The target is a bacterial CENP-V/GFA domain-containing protein, possibly just one domain of it. Its site spans helices, strands and loops, presenting acidic, polar and aromatic side chains to a nanobody binder.

Target sequence: MSETWEGGCLCGDVRYRARGAPKWVAWCHCESCRRHSGAAAAAFAAFDEPDLETTRGAITRFASSPGMQRGFCARCGSTLTCQGGQRPGEVHLHVGSLDHPERLPPPTAQFFPEERLPWFPKDCVAPRAKPADAGSPGAG

Starting nanobody: EVQLVESGGGLVQAGGSLGLSCSASGLPVSRASIGWYRQAPGKQREFVARIVRSGSTFYADTVKGRFTISRDNAKNTVYLQMNSLKPEDTAVYYCSSPDSPFNQYWGQGTLVTVSS

The predicted pose of the binder on its target:
């Protein structure tokens, strides 16, 4: 049995469905992600590109740098996807565009923590292990 | 194609100063976040400084007050002025520009050696 993840934009013009469990869930603190989303940090859930289908409308894409595409709804501006670059074959869903983001496993990593806003909580990823079991590096 | 090219590395005595440059092509520095990282032999690469699109600057605690990042949009270049250098600042310094967790441009690096 495979799980499915549905989501879309605020206005309803664009809908999607992703199959299977997300490959990872993480924060990104880089300025490009903040500017495109309008959020203090962006959270992404990653899927293989063939597992994502658009079920209504079409995702409009912006080439933010060579090889990168940022997807959004042309009508309401909702940010939906980020893909390309150094992870070909993956599509990364903006967690806020999911219908049920509360069902995701908590983020276990963060990208570009040096760009994290100084007032953003530093404990934004799940602890990997108890202190007595700590011998493995954490993501994050 | 995006290219980042560092220059200005060299040998300097402790307490001295050195200026690094990162020339960009294919990417306007005025619309990008450009930063410096460094990697000492046998160590992990670490963040040094960043200037973001708005002009705000961020520094690692180990370099605050000694290093200054700036940019010249007309020359499409980012600078790192390093003052009061210490032997622990010895590293290869890299210019970098991220666009997302999944795309980040790196230069080839420039070596800075601080002798005691």
């Amino acid at each position: 049995m495979s799980e499915t993840w549905e989501g879309g934009c605020l206005c309803g013009d664009v809908r999607y469905r992703a199959r299977g469990a997300p490959k990872w869930v993480a924060w990104c603190h880089c300025e490009s992600c903040r500017r495109h989303s309008g959020a203090a940090a962006a959270a992404f859930a990653a899927f293989d590109e063939p597992d994502l289908e658009t079920t209504r409308g079409a995702i409009t894409r912006f080439a933010s740098s060579p090889g990168m595409q940022r997807g959004f709804c042309a009508r309401c501006g909702s940010t939906l996807t980020c893909q390309g670059g150094q992870r070909p074959g993956e599509v990364h869903l903006h967690v806020g565009s999911l219908d049920h983001p509360e069902r995701l496993p908590p983020p276990t990593a963060q990208f570009f923590p040096e760009e994290r806003l100084p007032w953003f909580p530093k404990d934004c990823v799940a602890p990997r292990a108890k202190p007595a079991d700590a011998g493995s590096p954490g993501a994050g | 194609e995006v290219q980042l090219v560092e220059s200005g590395g060299g040998l300097v005595q402790a307490g001295g100063s050195l200026g690094l440059s990162c020339s960009a092509s294919g990417l306007p520095v005025s619309r990008a976040s450009i930063g410096w990282y460094r990697q000492a032999p046998g160590k992990q690469r670490e963040f040094v400084a960043r200037i973001v699109r708005s002009g705000s600057t961020f520094y690692a605690d180990t370099v605050k007050g000694r290093f200054t990042i700036s940019r010249d949009n007309a020359k499409n270049t980012v600078y790192l002025q390093m003052n009061s250098l210490k032997p622990e600042d010895t590293a290869v310094y890299y210019c970098s520009s991220p666009d997302s967790p999944f795309n980040q441009y790196w230069g080839q690096g420039t070596l800075v050696t601080v002798s005691s």

Every structure and binding effect described here is computed, not measured. Numbering is sequential along each chain, not by an antibody scheme. Each candidate makes one replacement in the reference, the best design so far, which is initially the starting nanobody.

## Candidate 1

Binder Arg50, in CDR2, forms salt bridges with target Glu114 and Glu115. What does Arg50 to Tyr do?

Prediction: Binding is predicted to be far weaker. No reliable bound structure emerges, probably because neutral tyrosine cannot complement the two negative charges.

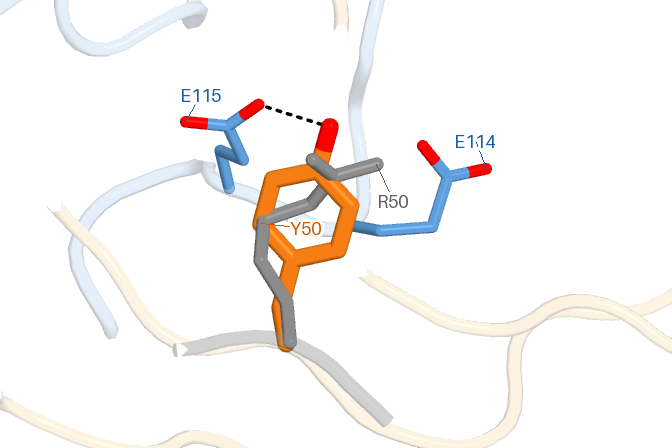
Arg50 to Tyr beside target Glu114 and Glu115, with the old side chain gray, the new orange and target residues blue. Throughout, dashed lines are the polar contacts of just the one model drawn; a bond that most other predictions lack is treated as absent in the text.

## Candidate 2

Binder Asp99, in CDR3, hydrogen-bonds to target Ser32, Ser64 and Ser65 and forms a salt bridge with Arg70. How does Asp99 to His fare?

Prediction: This is a far poorer predicted binder, with uncertain placement. A larger, mostly neutral ring likely cannot reproduce the carboxylate's network.

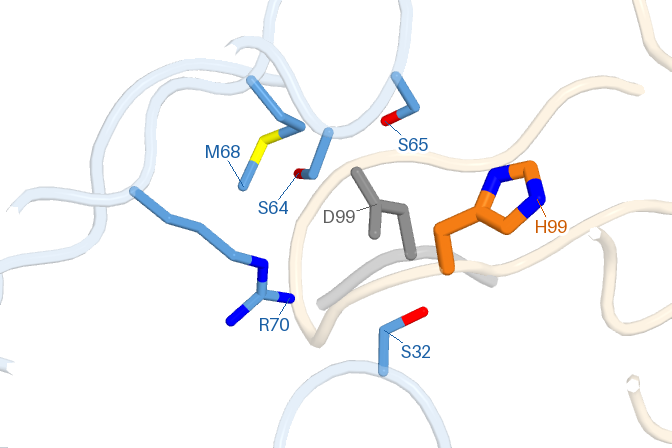
Asp99 to His among target Ser32, Ser64, Ser65 and Arg70.

## Candidate 3

The backbone of binder Arg53, in CDR2, hydrogen-bonds to target Glu31, while its charge lies near target Arg35. What follows from Arg53 to Ser?

Prediction: Predicted binding is reduced, despite removal of a possible repulsion. Without a dependable model of the complex, the cause is unclear.

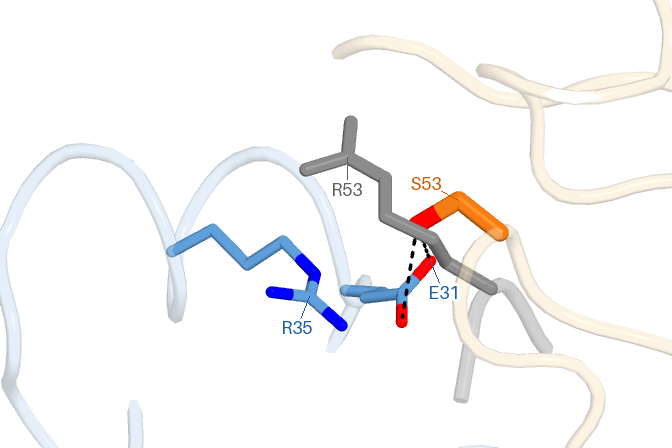
Arg53 to Ser near target Glu31 and Arg35.

## Candidate 4

Binder Pro98, in CDR3, rests against target Phe112. What does Pro98 to His do?

Prediction: Predicted binding is far stronger, and this candidate becomes the reference. Histidine keeps the Phe112 contact, reaches target Cys30 and hydrogen-bonds to Glu115. Elsewhere, binder Ser54 and Ser100 gain contacts with target Glu31 and Met68, respectively, while binder Asn103 leaves Gly85. A ring that both packs and hydrogen-bonds probably suits this border between nonpolar and acidic surface.

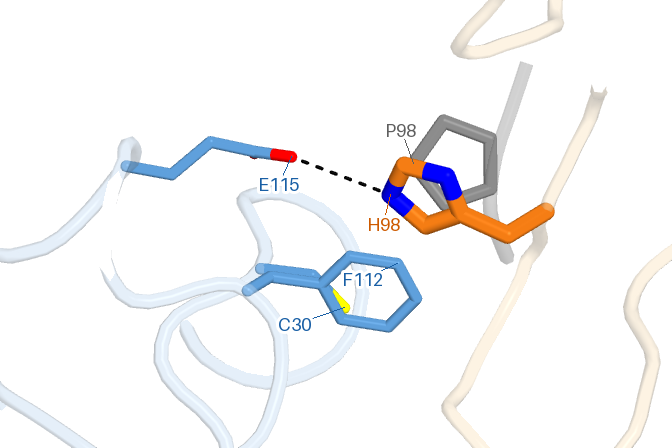
Pro98 to His with target Cys30, Phe112 and Glu115.

## Candidate 5

Binder Asp99 still engages the target's serines and Arg70, and also touches Met68. How does Asp99 to Val compare?

Prediction: The replacement is computed to be highly unfavorable. No trustworthy pose results, plausibly because valine's side chain offers neither charge nor hydrogen bonds.

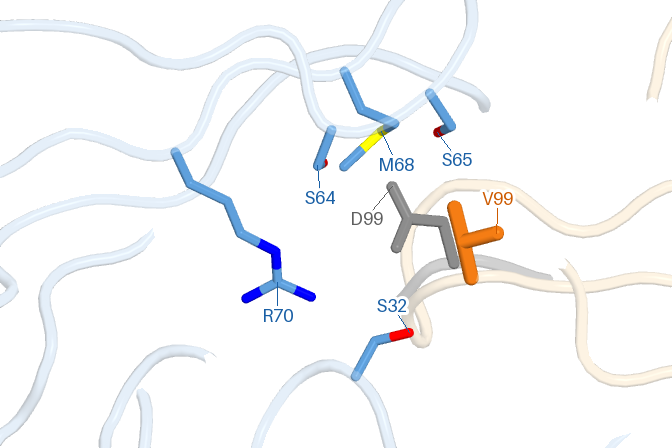
Asp99 to Val among target Ser32, Ser64, Ser65, Met68 and Arg70.

## Candidate 6

Binder Pro101, in CDR3, lies against target Cys28 and Phe111. What happens with Pro101 to Gln?

Prediction: Predicted binding is essentially unchanged, so proline stays. Glutamine adds contacts with target Trp24, Phe44 and His92, hydrogen-bonding to the last. The cost of ordering a flexible polar side chain may offset these gains.

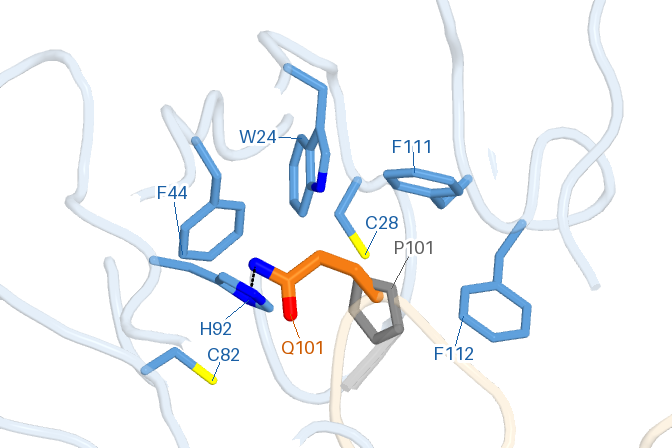
Pro101 to Gln with target Trp24, Cys28, Phe44, His92 and Phe111.

## Candidate 7

Binder Gln104, in CDR3, only grazes target Gln86. What is the effect of Gln104 to Pro?

Prediction: The replacement is predicted to weaken binding. Proline grazes the same residue, so contacts do not explain the loss; its constrained backbone may suit the loop poorly.

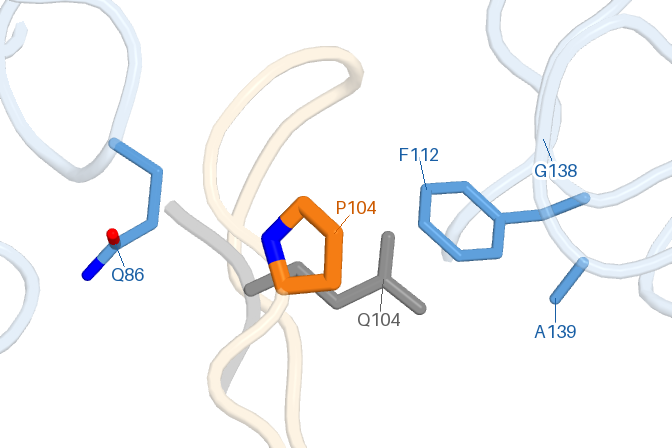
Gln104 to Pro near target Gln86 and Phe112.

## Candidate 8

Binder Phe102, in CDR3, nestles against target Trp24, Arg87 and His92. How does Phe102 to Tyr fare?

Prediction: Predicted binding is about the same, and the reference stands. Tyrosine keeps the Arg87 and His92 contacts, loses Trp24 and hydrogen-bonds to the backbone of target Gly84, apparently an even trade.

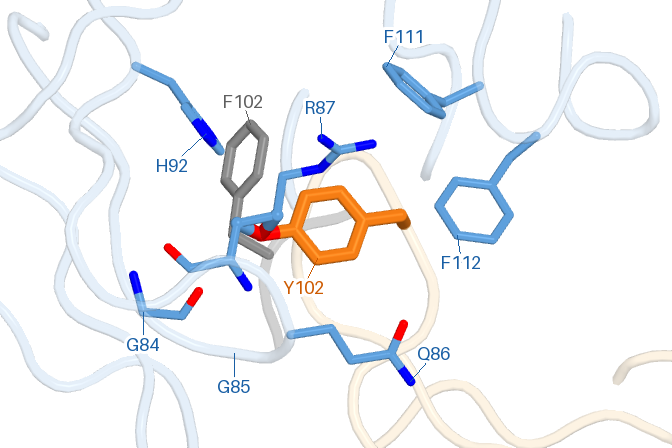
Phe102 to Tyr near target Gly84, Arg87 and His92, with the old binder overlaid on the new pose.

## Candidate 9

With binder Phe102 still against target Trp24, Arg87 and His92, what does Phe102 to Leu do?

Prediction: The replacement is computed to be roughly neutral and is not kept. Leucine exchanges Trp24 for target Met68, Cys82 and Gln83, with backbone hydrogen bonds to Gln86 and Arg87. Hydrophobic bulk seems sufficient here without an aromatic ring.

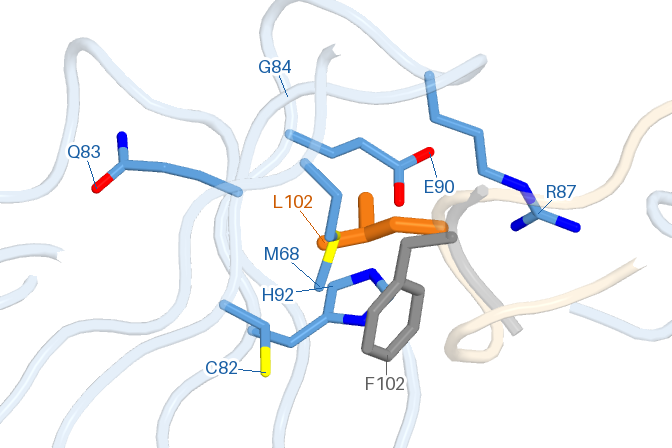
Phe102 to Leu with target Met68, Cys82, Gln83, Arg87 and His92.

## Candidate 10

Besides its side-chain network, binder Asp99 makes a backbone hydrogen bond to target Arg70. What follows from Asp99 to Pro?

Prediction: Predicted binding is greatly reduced, and the nanobody cannot be placed reliably. As with histidine and valine, loss of the carboxylate is the likely cause.

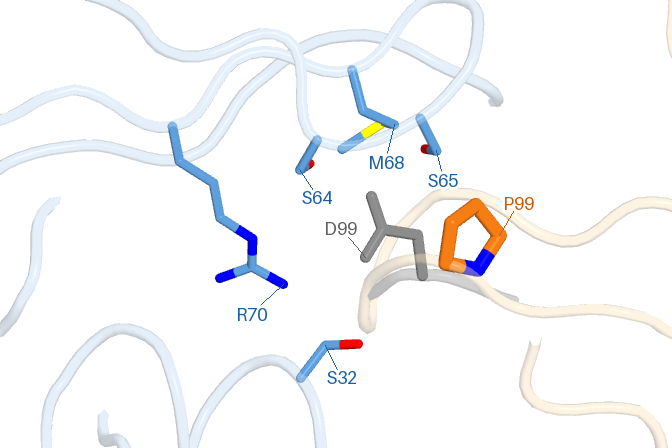
Asp99 to Pro among target Ser32, Ser64, Ser65 and Arg70.

## Candidate 11

Binder Phe102 presents a nonpolar ring to target Trp24, Arg87 and His92. How does Phe102 to Asn compare?

Prediction: This candidate is a poorer predicted binder. Asparagine touches target Met68, hydrogen-bonds to His92 and makes the same backbone bonds as leucine. It probably lacks the nonpolar bulk that phenylalanine, tyrosine and leucine share.

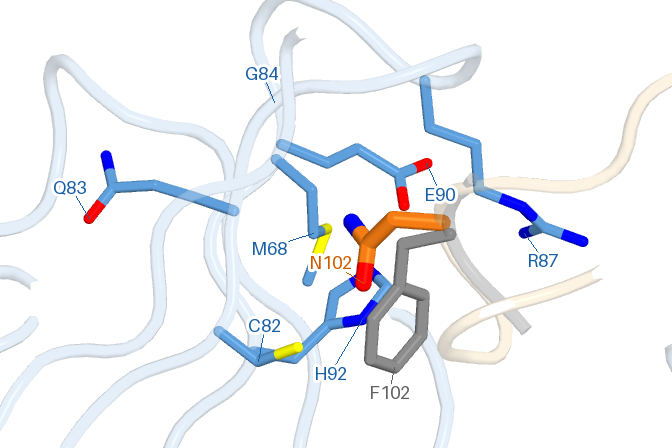
Phe102 to Asn with target Met68, Arg87 and His92.

## Candidate 12

Binder Tyr105, ending CDR3, hydrogen-bonds to the backbone of target Pro66. What happens with Tyr105 to Asp?

Prediction: Predicted binding holds about steady, and tyrosine stays. Aspartate loses that bond and merely brushes target Gln86, suggesting that the bond contributes little.

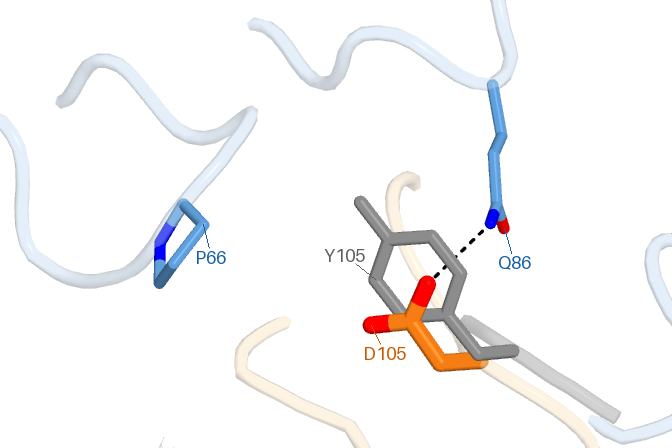
Tyr105 to Asp near target Pro66 and Gln86.

## Candidate 13

Binder Ser54, in CDR2, hydrogen-bonds to target Glu31 through both backbone and side chain. What does Ser54 to Arg do?

Prediction: This is a comparable predicted binder and is not carried forward. Arginine forms a salt bridge with Glu31 but approaches target Arg34 and Arg35, so attraction and repulsion may cancel.

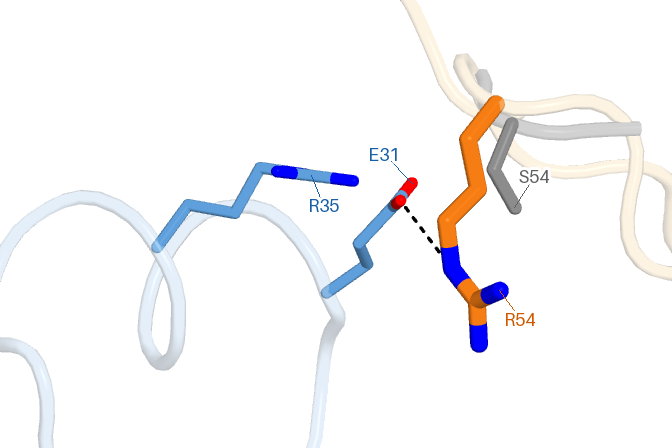
Ser54 to Arg beside target Glu31 and Arg35.

## Candidate 14

Binder Ser33, in CDR1, hydrogen-bonds to target Glu115 in the starting design but has no consistent target contact in the reference. How does Ser33 to Ala fare?

Prediction: Predicted binding is improved, making this the reference. Alanine also lacks a stable contact, while binder Asn103 gains contact with target Gly67 and a hydrogen bond to the Gly85 backbone. The benefit may be indirect, through loop positioning.

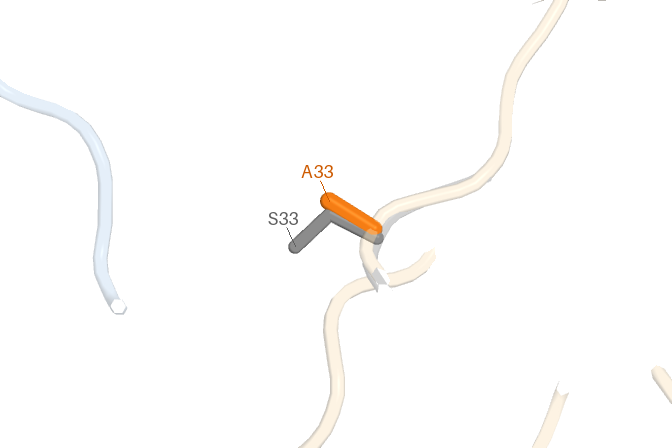
Ser33 to Ala, with no target residue near enough to draw.

## Candidate 15

Binder His98 sits against target Cys30 and Phe112 and hydrogen-bonds to Glu115. What is the effect of His98 to Arg?

Prediction: Predicted binding is weaker, so histidine stays. Arginine touches target Phe112 and Gly140 but loses Cys30 and Glu115, and binder Val52 and Gln104 lose contacts, though others gain some. Histidine's compact fit probably matters more than added positive charge.

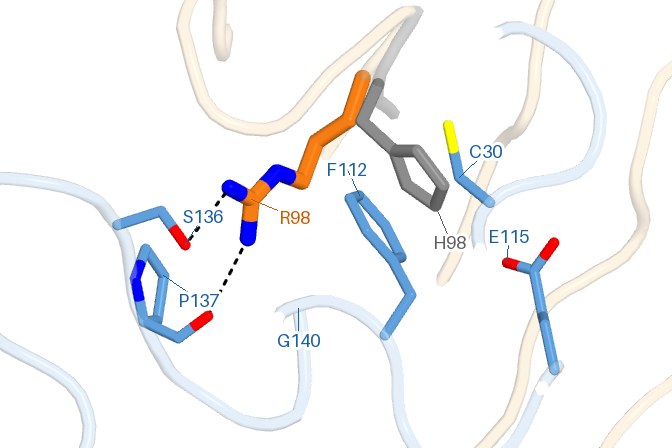
His98 to Arg with target Cys30, Phe112, Glu115 and Gly140.

## What the predictions favor

The best design is candidate 14, which carries Pro98 to His and Ser33 to Ala. It is a far better predicted binder than the start, with a confidently modelled interface.

Final nanobody: EVQLVESGGGLVQAGGSLGLSCSASGLPVSRAAIGWYRQAPGKQREFVARIVRSGSTFYADTVKGRFTISRDNAKNTVYLQMNSLKPEDTAVYYCSSHDSPFNQYWGQGTLVTVSS

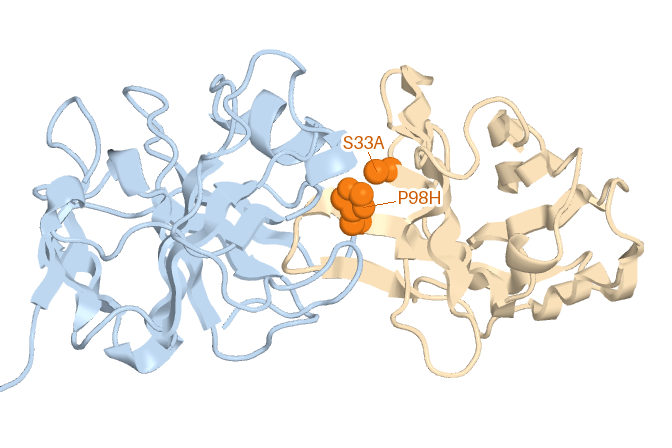
The final complex, target pale blue and binder pale orange, with the changed side chains Ala33 and His98 as orange spheres.

The predictions favor two charged anchors on the binder: Arg50 facing target Glu114 and Glu115, and Asp99 facing the target's serines and Arg70. They also favor histidine at binder position 98, combining packing with a hydrogen bond to target Glu115, and a sizeable hydrophobic side chain at 102, against target Arg87 and His92. Alanine is preferred to serine at 33, at least alongside His98.

Binder positions 54, 101 and 105 tolerate the replacements tried, without predicted gain. The predictions argue against removing either anchor, and against serine at 53, arginine at 98, asparagine at 102 and proline at 104.